Reading a nanobody interface on glutaredoxin, one mutant at a time

The target is glutaredoxin, from Pseudomonadota.

Target sequence: MSRSVLDQSCIHPSAVSSVGGGYQETLNEVQQALAENSIVVVGMAQNPFCRKARQQLQKSGHSFCDLSYGSYFSQWHRRLAIKLWSGWPSLPMVFVNGVLIGGANELQALASSGELDTLLSDKK

Starting nanobody, numbered sequentially along the chain: QVQLVESGGGSVQAGGSLRLSCAASGVTDNVYNMGWFRQAPGKQREFVAAIDLEDGSTYYADSVKGRFTITRDNAKNTMYLQMDSLKPEDTAVYYCNAVEYPSESDVRNYWGQGTQVTVSS

Predicted starting complex, target first:
């Protein structure tokens, strides 16, 4: 199943360079973290669900890369660019072995079912 | 529903102090942040200070660090902004803000009506 994305044929050539959120260096940073870490959390400060995801991983003893981009007062354009790139509409975004599993609620469900440990064991 | 009422604005000479209050009602366990923004004539609303209601951490815009202090009184559901060493550049309407997270993908902002602060040289 794939998400709906506006067809490129429906984008006027003069608008093409403005499509997407920009911030390629931020996207490169996220992608590098995905390549270097089994678990990556992309989030922000002052978000209770980002805190929930971090705390759950800390409590369970899993190491993770914590990428935090601003707060509800700052860096919202960077967070928008990441959302447009991933298609995930909220924060946090949790990646396991480079695969987006969702946010805090999805992490909790996978951890509770034991599937998180399975996903970590199947990396290759 | 969260309702916010600011008070404590007024006129003061540069170097003076004011203390703003924000009385909050309808605050639920899903309200995680409160703060202050300001807007001068012809300018966009800008961040001033915030407090995380879960762990008490405070945040300040660089332009106000060391001069402004945000605090709260949980018993009265009231947030304060102590403004010291005021400058003419601090002249603005100050707004209280609260942020509610009812769910992971639902973020709600609440604003007061604002209180005027005028700092004359």
């Amino acid at each position: 199943m794939s998400r709906s994305v506006l067809d490129q044929s429906c984008i006027h050539p003069s608008a093409v360079s403005s499509v997407g959120g920009g911030y390629q260096e931020t996207l490169n940073e996220v992608q590098q973290a995905l390549a270097e870490n089994s678990i990556v959390v992309v989030g922000m400060a002052q978000n209770p669900f980002c805190r929930k995801a971090r705390q759950q991983l800390q409590k369970s003893g899993h190491s993770f890369c914590d990428l935090s981009y601003g707060s509800y007062f700052s860096q919202w354009h960077r967070r928008l660019a990441i959302k447009l790139w991933s298609g995930w509409p909220s924060l946090p975004m949790v990646f396991v072995n480079g695969v987006l599993i969702g946010g805090a609620n999805e992490l909790q469900a996978l951890a509770s079912s034991g599937e998180l440990d399975t996903l970590l064991s199947d990396k290759k | 529903q969260v309702q916010l009422v600011e008070s404590g604005g007024g006129s003061v000479q540069a170097g003076g102090s004011l203390r703003l209050s924000c009385a909050a009602s309808g605050v639920t366990d899903n309200v995680y942040n409160m703060g202050w923004f300001r807007q001068a004539p012809g300018k966009q609303r800008e961040f001033v200070a915030a407090i995380d209601l879960e762990d008490g951490s405070t945040y300040y815009a660089d332009s106000v660090k060391g001069r402004f202090t945000i605090t709260r009184d949980n018993a009265k559901n009231t947030m304060y902004l102590q403004m010291d060493s005021l400058k003419p550049e601090d002249t603005a309407v100050y707004y209280c803000n609260a942020v509610e997270y009812p769910s992971e993908s639902d973020v709600r902002n609440y604003w007061g009506q604002g209180t005027q602060v005028t700092v004359s040289s």

Everything that follows was computed: the structures are models, and each verdict comes from a structure prediction model's scoring of the interface, not from a binding experiment.

1. The consequence of N33D, Y101W and N109P together was much weaker predicted binding than that of the parent, here the starting nanobody. In the parent, N33 in CDR1 hydrogen-bonded through its side chain to both the side chain and the backbone of target Q46, and also touched Y72. Y101 in CDR3 lay against target N47, P48 and F49, while N109, near the end of CDR3, only grazed Y72. In the mutant, none of the three new residues could be placed reliably. Proline restricts the backbone, so N109P may have disturbed CDR3, but the replacements came together and none can be blamed alone. The parent stayed as it was.

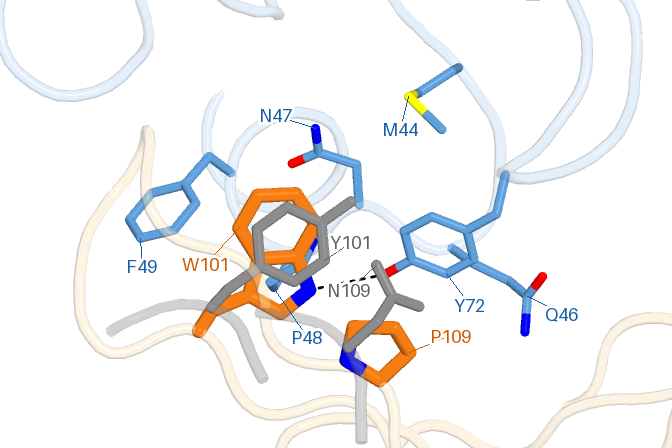
Close-up of Y101W and N109P with target residues M44, Q46, N47, P48, F49 and Y72; the old side chains are gray, the new ones orange and the target blue. Here and below, any dashes link polar atoms that lie close in one sampled model; only those that persist from model to model count as bonds in the text.

2. With N33V, M34V and E104Q, the association of the nanobody with the target was predicted to improve, and all three replacements were carried forward. V33 kept its contacts with target Q46 and Y72 but lost the hydrogen bonds of N33, while Y59 in CDR2 gained one to Q46. M34 had only grazed Y72, and V34 had no lasting contact. In CDR3, E104 had sat close to target E106, two negative charges side by side. Q104 instead hydrogen-bonded to E106, bonded to the backbone of A104 and N105, and used its own backbone to reach S90. Relief of that repulsion is a likely contributor, though this mutant cannot separate it from the two CDR1 changes.

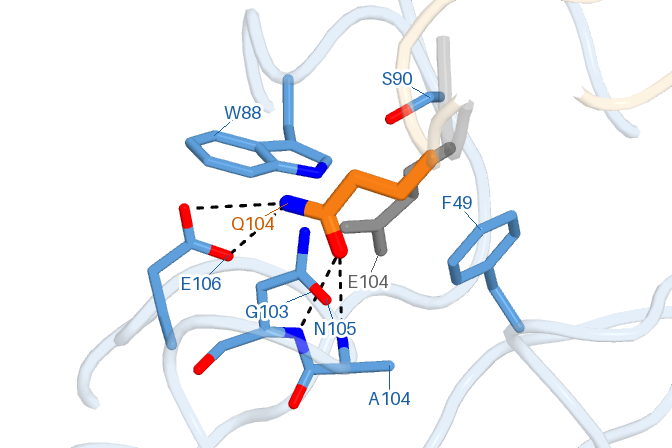
Close-up of E104Q with target residues F49, W88, S90, G103, A104, N105 and E106.

3. Predicted binding to the target, given V33N, stayed about level with the parent. This replacement restored the original CDR1 residue on its own. N33 recovered its hydrogen bonds to the side chain and backbone of target Q46 and still touched Y72, but Y59 gave up its bond to Q46. One polar contact seems to have been traded for another, which would fit the flat result. It also suggests that V33 was not, by itself, what had lifted the parent. V33 was retained.

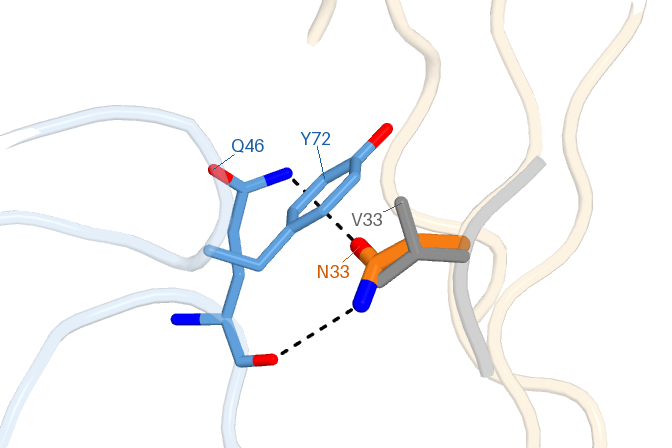
Close-up of V33N with target residues Q46 and Y72.

4. Against the parent, Y59M was predicted to leave a better binder, and it was carried forward. Y59, in CDR2, had hydrogen-bonded to target Q46 and rested against both Q46 and F73. M59 lost the hydrogen bond but kept both contacts. Methionine is flexible and largely nonpolar, so it may suit the aromatic F73 well enough to outweigh the lost bond. That is an inference, since the listed contacts alone show only a loss.

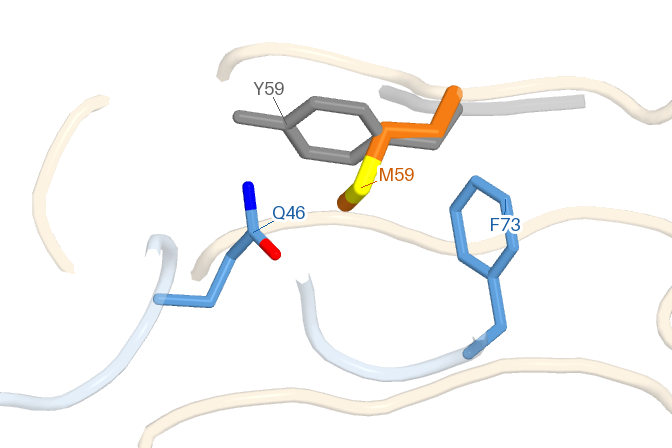
Close-up of Y59M with target residues Q46 and F73.

5. Consider S103W. Relative to the parent, the predicted affinity for the target was greatly lowered. S103, in CDR3, was a small side chain with only a slight contact to target F49. The model found no dependable placement for W103. Tryptophan is far larger than serine, and the likeliest reading is that this stretch of CDR3 had no room for it. The parent kept S103.

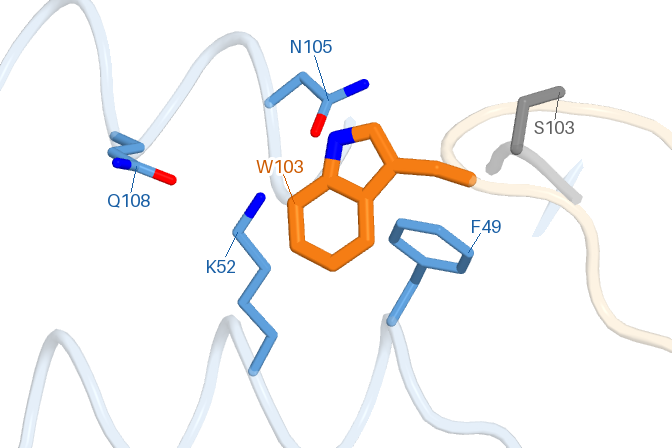
Close-up of S103W, the variant laid onto the earlier design's pose, with target residues F49, K52, N105 and Q108.

6. The consequence of Y32E was predicted binding about equal to the parent's. Y32, in CDR1, lay against target P48. E32 still touched P48, reached Q46 as well, and formed a salt bridge with R51. At the same time D52, in CDR2, lost its own salt bridge with R51. The new acid appears to have taken over a partner that was already satisfied, so little was gained overall. Y32 stayed in the parent.

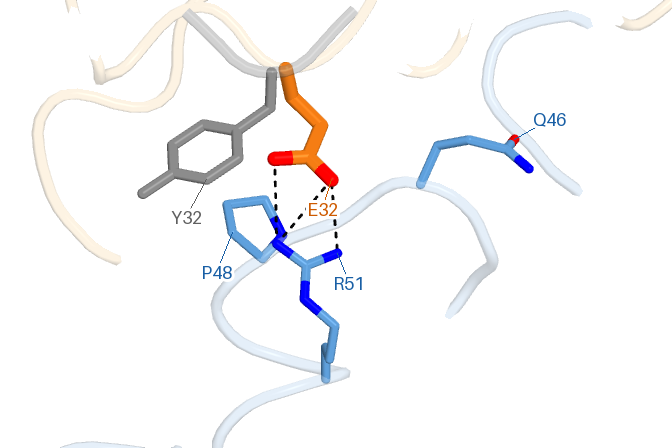
Close-up of Y32E with target residues Q46, P48 and R51.

7. With Q104D, the association with the target was predicted to deteriorate severely. Q104 was the most richly bonded residue of CDR3: it touched F49 and N105, hydrogen-bonded to E106 and to the backbone of A104 and N105, and met S90 through its own backbone. D104 had no trustworthy placement at all. Aspartate is shorter than glutamine and carries a negative charge into the neighborhood of target E106, and either difference could have hurt. The parent kept Q104.

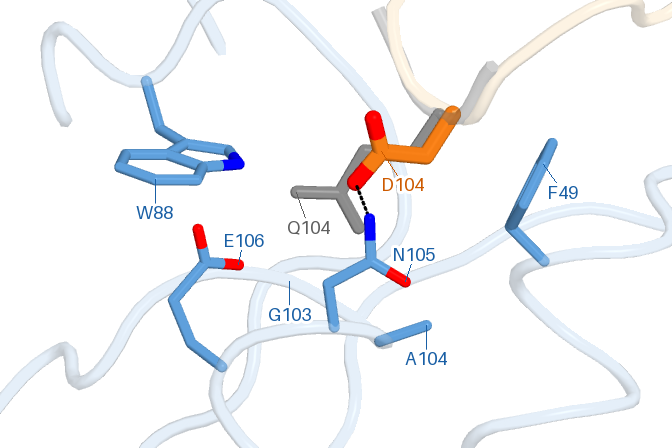
Close-up of Q104D with target residues F49, W88, G103, A104, N105 and E106.

8. Predicted binding to the target, given Q104N, dropped far below the parent's. Asparagine carries the same amide group as glutamine and no charge, but its side chain is one carbon shorter. Even so, N104 could not be placed with any certainty, and the bonding of Q104 to S90, A104, N105 and E106 could not be relied on. Since the charge was absent here, the shorter reach is the simplest explanation, and it would apply to D104 too. Q104 remained.

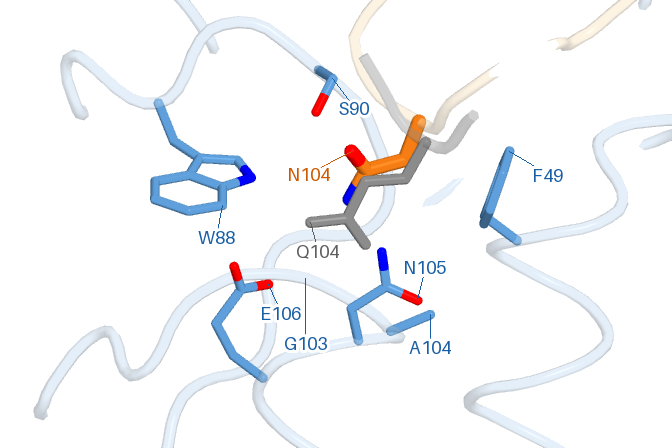
Close-up of Q104N with target residues F49, W88, S90, G103, A104, N105 and E106.

9. Against the parent, Y101F was predicted to leave a poorer binder. Y101, in CDR3, lay against target N47, P48 and F49, and F101 touched the same three residues. The only difference in contacts was one lost between F47, in the nanobody framework, and target Y72. Phenylalanine lacks tyrosine's hydroxyl, but no hydrogen bond from that group had been seen, so the contacts leave the drop largely unexplained. Y101 was kept.

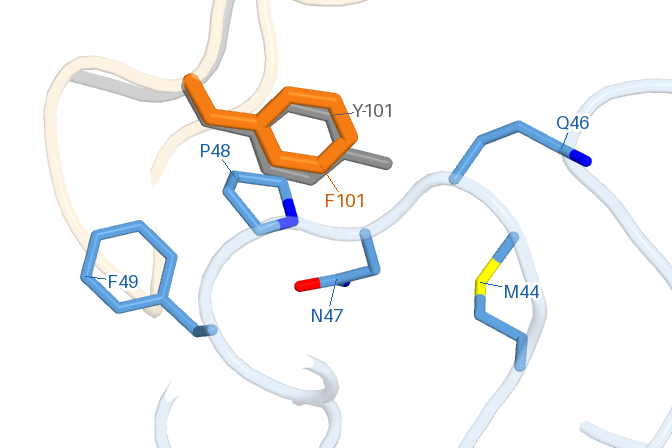
Close-up of Y101F with target residues M44, Q46, N47, P48 and F49.

10. Consider V33N, Y101H and Q104S together. Relative to the parent, the predicted affinity was greatly lowered. V33N had been neutral alone, so the damage more probably came from the CDR3 changes or from the combination. Histidine is a smaller and more polar ring than tyrosine for the P48 and F49 surface, and serine is much shorter than the glutamine that served S90, A104, N105 and E106. None of the three new residues had a reliable placement, and their shares cannot be separated. The parent was unchanged.

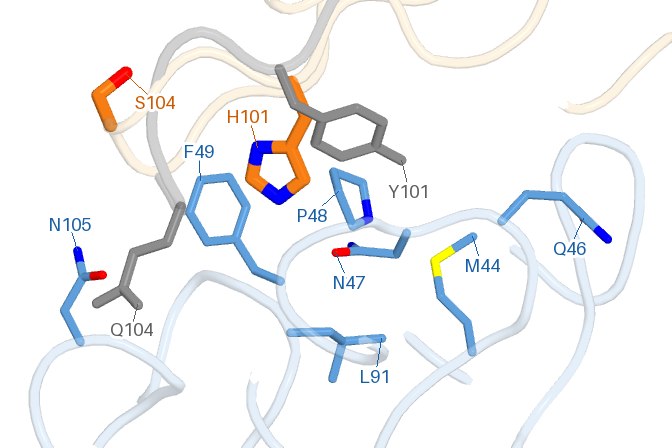
Close-up of Q104S and Y101H, the variant laid onto the earlier design's pose, with target residues M44, Q46, N47, P48, F49, L91 and N105.

11. The consequence of S105I was weakened predicted binding. S105, in CDR3, had only skimmed target S90, while I105 made a fuller contact with it. More contact did not mean a better interface here. Isoleucine is greasy and S90 is polar, so the added touch probably brought little benefit, though the contacts do not show what was lost. S105 stayed.

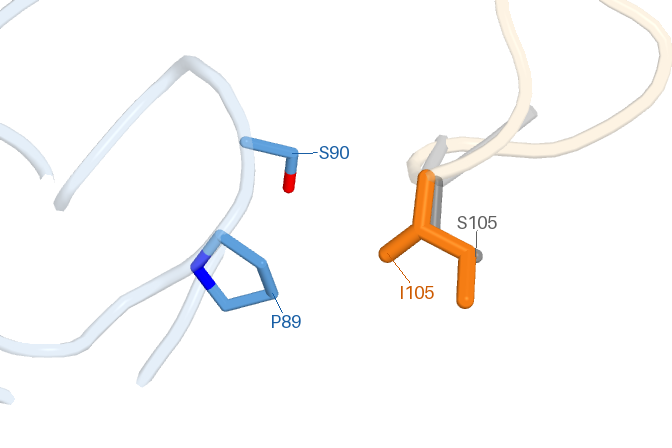
Close-up of S105I with target residues P89 and S90.

12. With Y32H, the association with the target was predicted to hold at about the parent's level. H32 rested against target P48 just as Y32 had, and no other contact changed. Along with the equally neutral Y32E, this suggests that the edge of the interface near P48 accepts quite different side chains from CDR1. Y32 was retained.

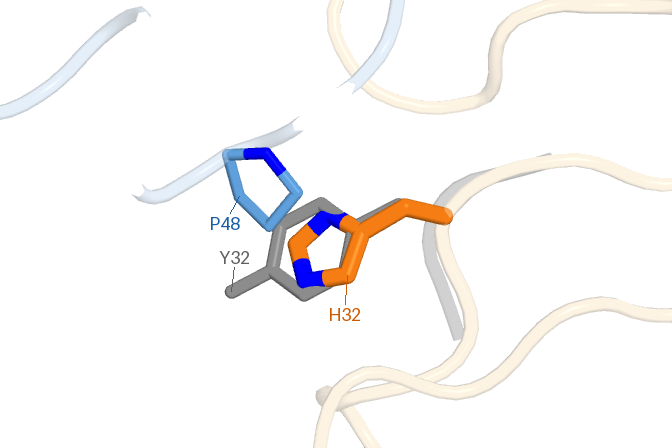
Close-up of Y32H with target residue P48.

13. Predicted binding to the target, given G35E, N97T and Y101F, dropped far below the parent's. N97, in CDR3, had hydrogen-bonded to target Y72 and touched it; T97 had no steady contact. E35 only grazed Y72 and F73. F101 kept N47, P48 and F49 and added Y72, yet V33, F37 and F47 all lost their contacts with Y72. Y101F had already been unfavorable alone, but the larger fall here may owe something to a charged side chain replacing glycine near these aromatic residues. The mutant does not settle which replacement mattered most, and the parent stood.

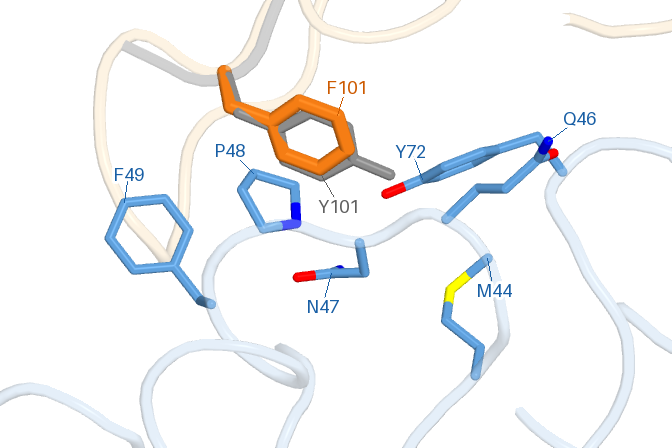
Close-up of Y101F with target residues M44, Q46, N47, P48, F49 and Y72.

14. Against the parent, Y101W was predicted to leave a better binder, and it was carried forward. W101 held on to target N47, P48 and F49 and also reached Q46. Two contacts were lost: D52 with Q46, and the hydrogen bond from N97 to Y72. The broad aromatic surface of tryptophan probably suits this patch, and its extra reach may have repaid those losses. The same replacement had appeared in the first mutant, so the trouble there more likely lay with its companions or with the different background.

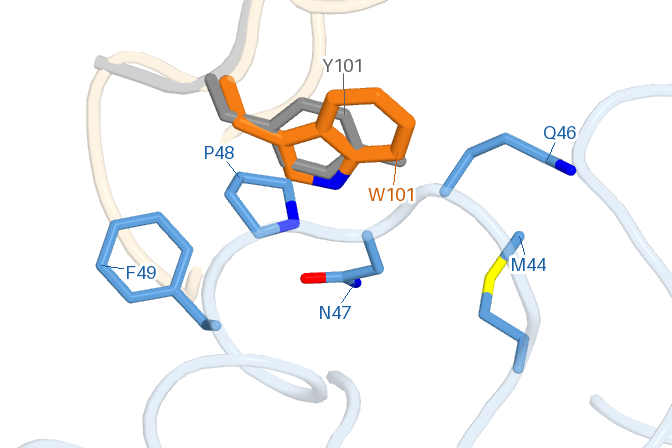
Close-up of Y101W with target residues M44, Q46, N47, P48 and F49.

15. Consider Q104R. Relative to the parent, the predicted affinity was greatly lowered. In the new parent, Q104 touched F49, G103 and N105 and kept its hydrogen bonds to S90, E106 and the backbone of A104 and N105. Arginine is long and positively charged, which might have seemed a match for E106, but R104 had no dependable placement. Its bulk may have been too much for a site that glutamine fills closely. Q104 remained.

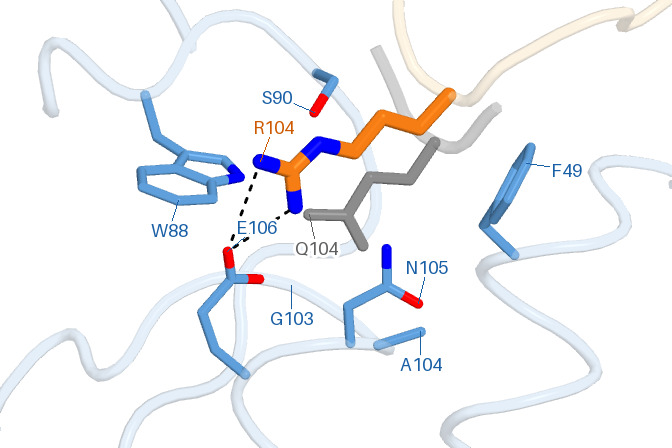
Close-up of Q104R with target residues F49, W88, S90, G103, A104, N105 and E106.

16. The consequence of V33T, G35L and N97Q was weakened predicted binding. T33 hydrogen-bonded to the backbone of target Q46 and still touched Y72, L35 merely grazed Y72 and F73, and Q97 had no steady contact. W101 gained a hydrogen bond and a contact with Y72, but F37, F47 and A50 all lost theirs. The added bulk of L35 may have shifted the nanobody around Y72, though the three replacements cannot be told apart. The parent was kept.

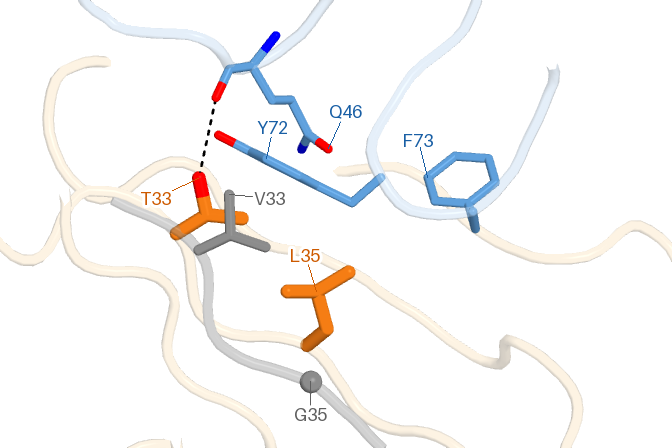
Close-up of V33T and G35L with target residues Q46, Y72 and F73.

17. With G35R, A50V and W101F, the association with the target was predicted to deteriorate severely. A50, in CDR2, had touched target Y72, and W101 had covered Q46, N47, P48 and F49. None of the new residues could be placed reliably. Phenylalanine offers less surface than tryptophan, and arginine puts bulk and charge where glycine had been, so both are plausible culprits, but neither was isolated. The parent did not change.

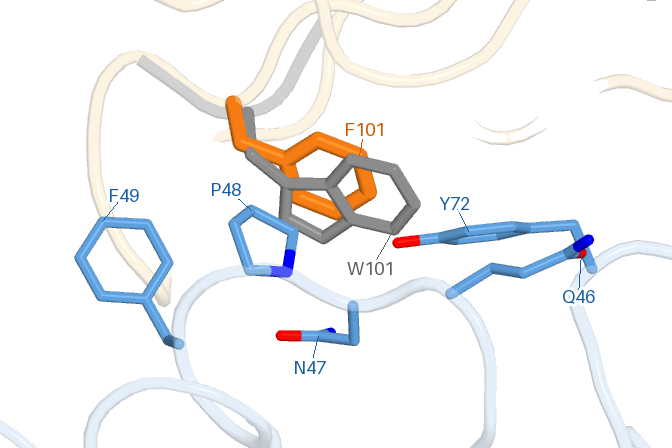
Close-up of W101F with target residues Q46, N47, P48, F49 and Y72.

18. Predicted binding to the target, given V34T, M59I and V99A, dropped below the parent's. I59 kept the contacts of M59 with Q46 and F73. A99, in CDR3, lost the contact that V99 had made with Y72, and T34 had no steady contact. F47 also let go of Y72, and W101 of Q46. Alanine's smaller side chain probably accounts for the contact lost at position 99, but the overall drop belongs to the group. The parent was left as it stood.

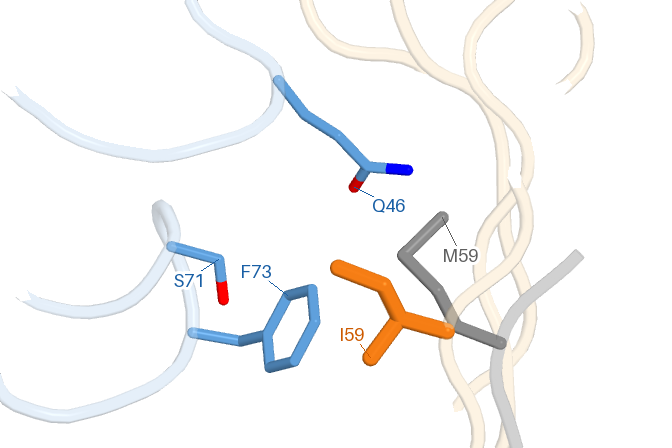
Close-up of M59I with target residues Q46, S71 and F73.

The best design of the run was therefore the mutant that Y101W had produced. It carries N33V, M34V, Y59M, Y101W and E104Q, and was predicted to bind far better than the starting nanobody.

Final nanobody: QVQLVESGGGSVQAGGSLRLSCAASGVTDNVYVVGWFRQAPGKQREFVAAIDLEDGSTMYADSVKGRFTITRDNAKNTMYLQMDSLKPEDTAVYYCNAVEWPSQSDVRNYWGQGTQVTVSS

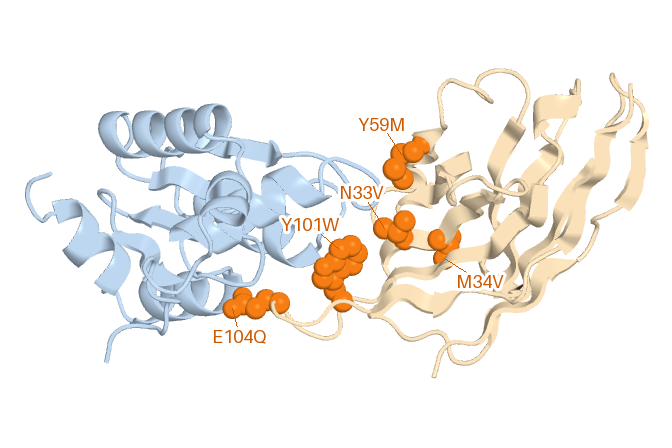
The whole final complex, with the target in pale blue, the nanobody in pale orange and the side chains that differ from the start as orange spheres.

What does this target want from a binder? The predictions favor a broad aromatic side chain at position 101, against Q46, N47, P48 and F49: tryptophan ranked above tyrosine, and tyrosine above phenylalanine. At position 104 they favor glutamine, neutral and long enough to serve S90, A104, N105 and E106. Aspartate, asparagine and arginine each ranked far lower there alone, and serine did so in company. Position 59 does well with flexible, nonpolar methionine beside Q46 and F73; isoleucine was seen only in a losing group.

Around Y72 and F73, the predictions favor keeping V99 and the framework residues F37 and F47, although V99 was changed only alongside others and the two phenylalanines never were. D52 and E54 pair with the positive charge of R51, a sensible match that was also never tested by replacement. Positions 32 and 33 are more forgiving: tyrosine, glutamate and histidine were about equivalent at 32, as were valine and asparagine at 33.

The predictions advise against bulk at S103 and a greasy side chain at S105. They also give reason for caution about replacing G35 or N97, since every mutant that did so fell, though always with other changes present. The broader lesson is that counting contacts is not enough: Y59M lost a hydrogen bond and rose, while S105I gained a contact and fell.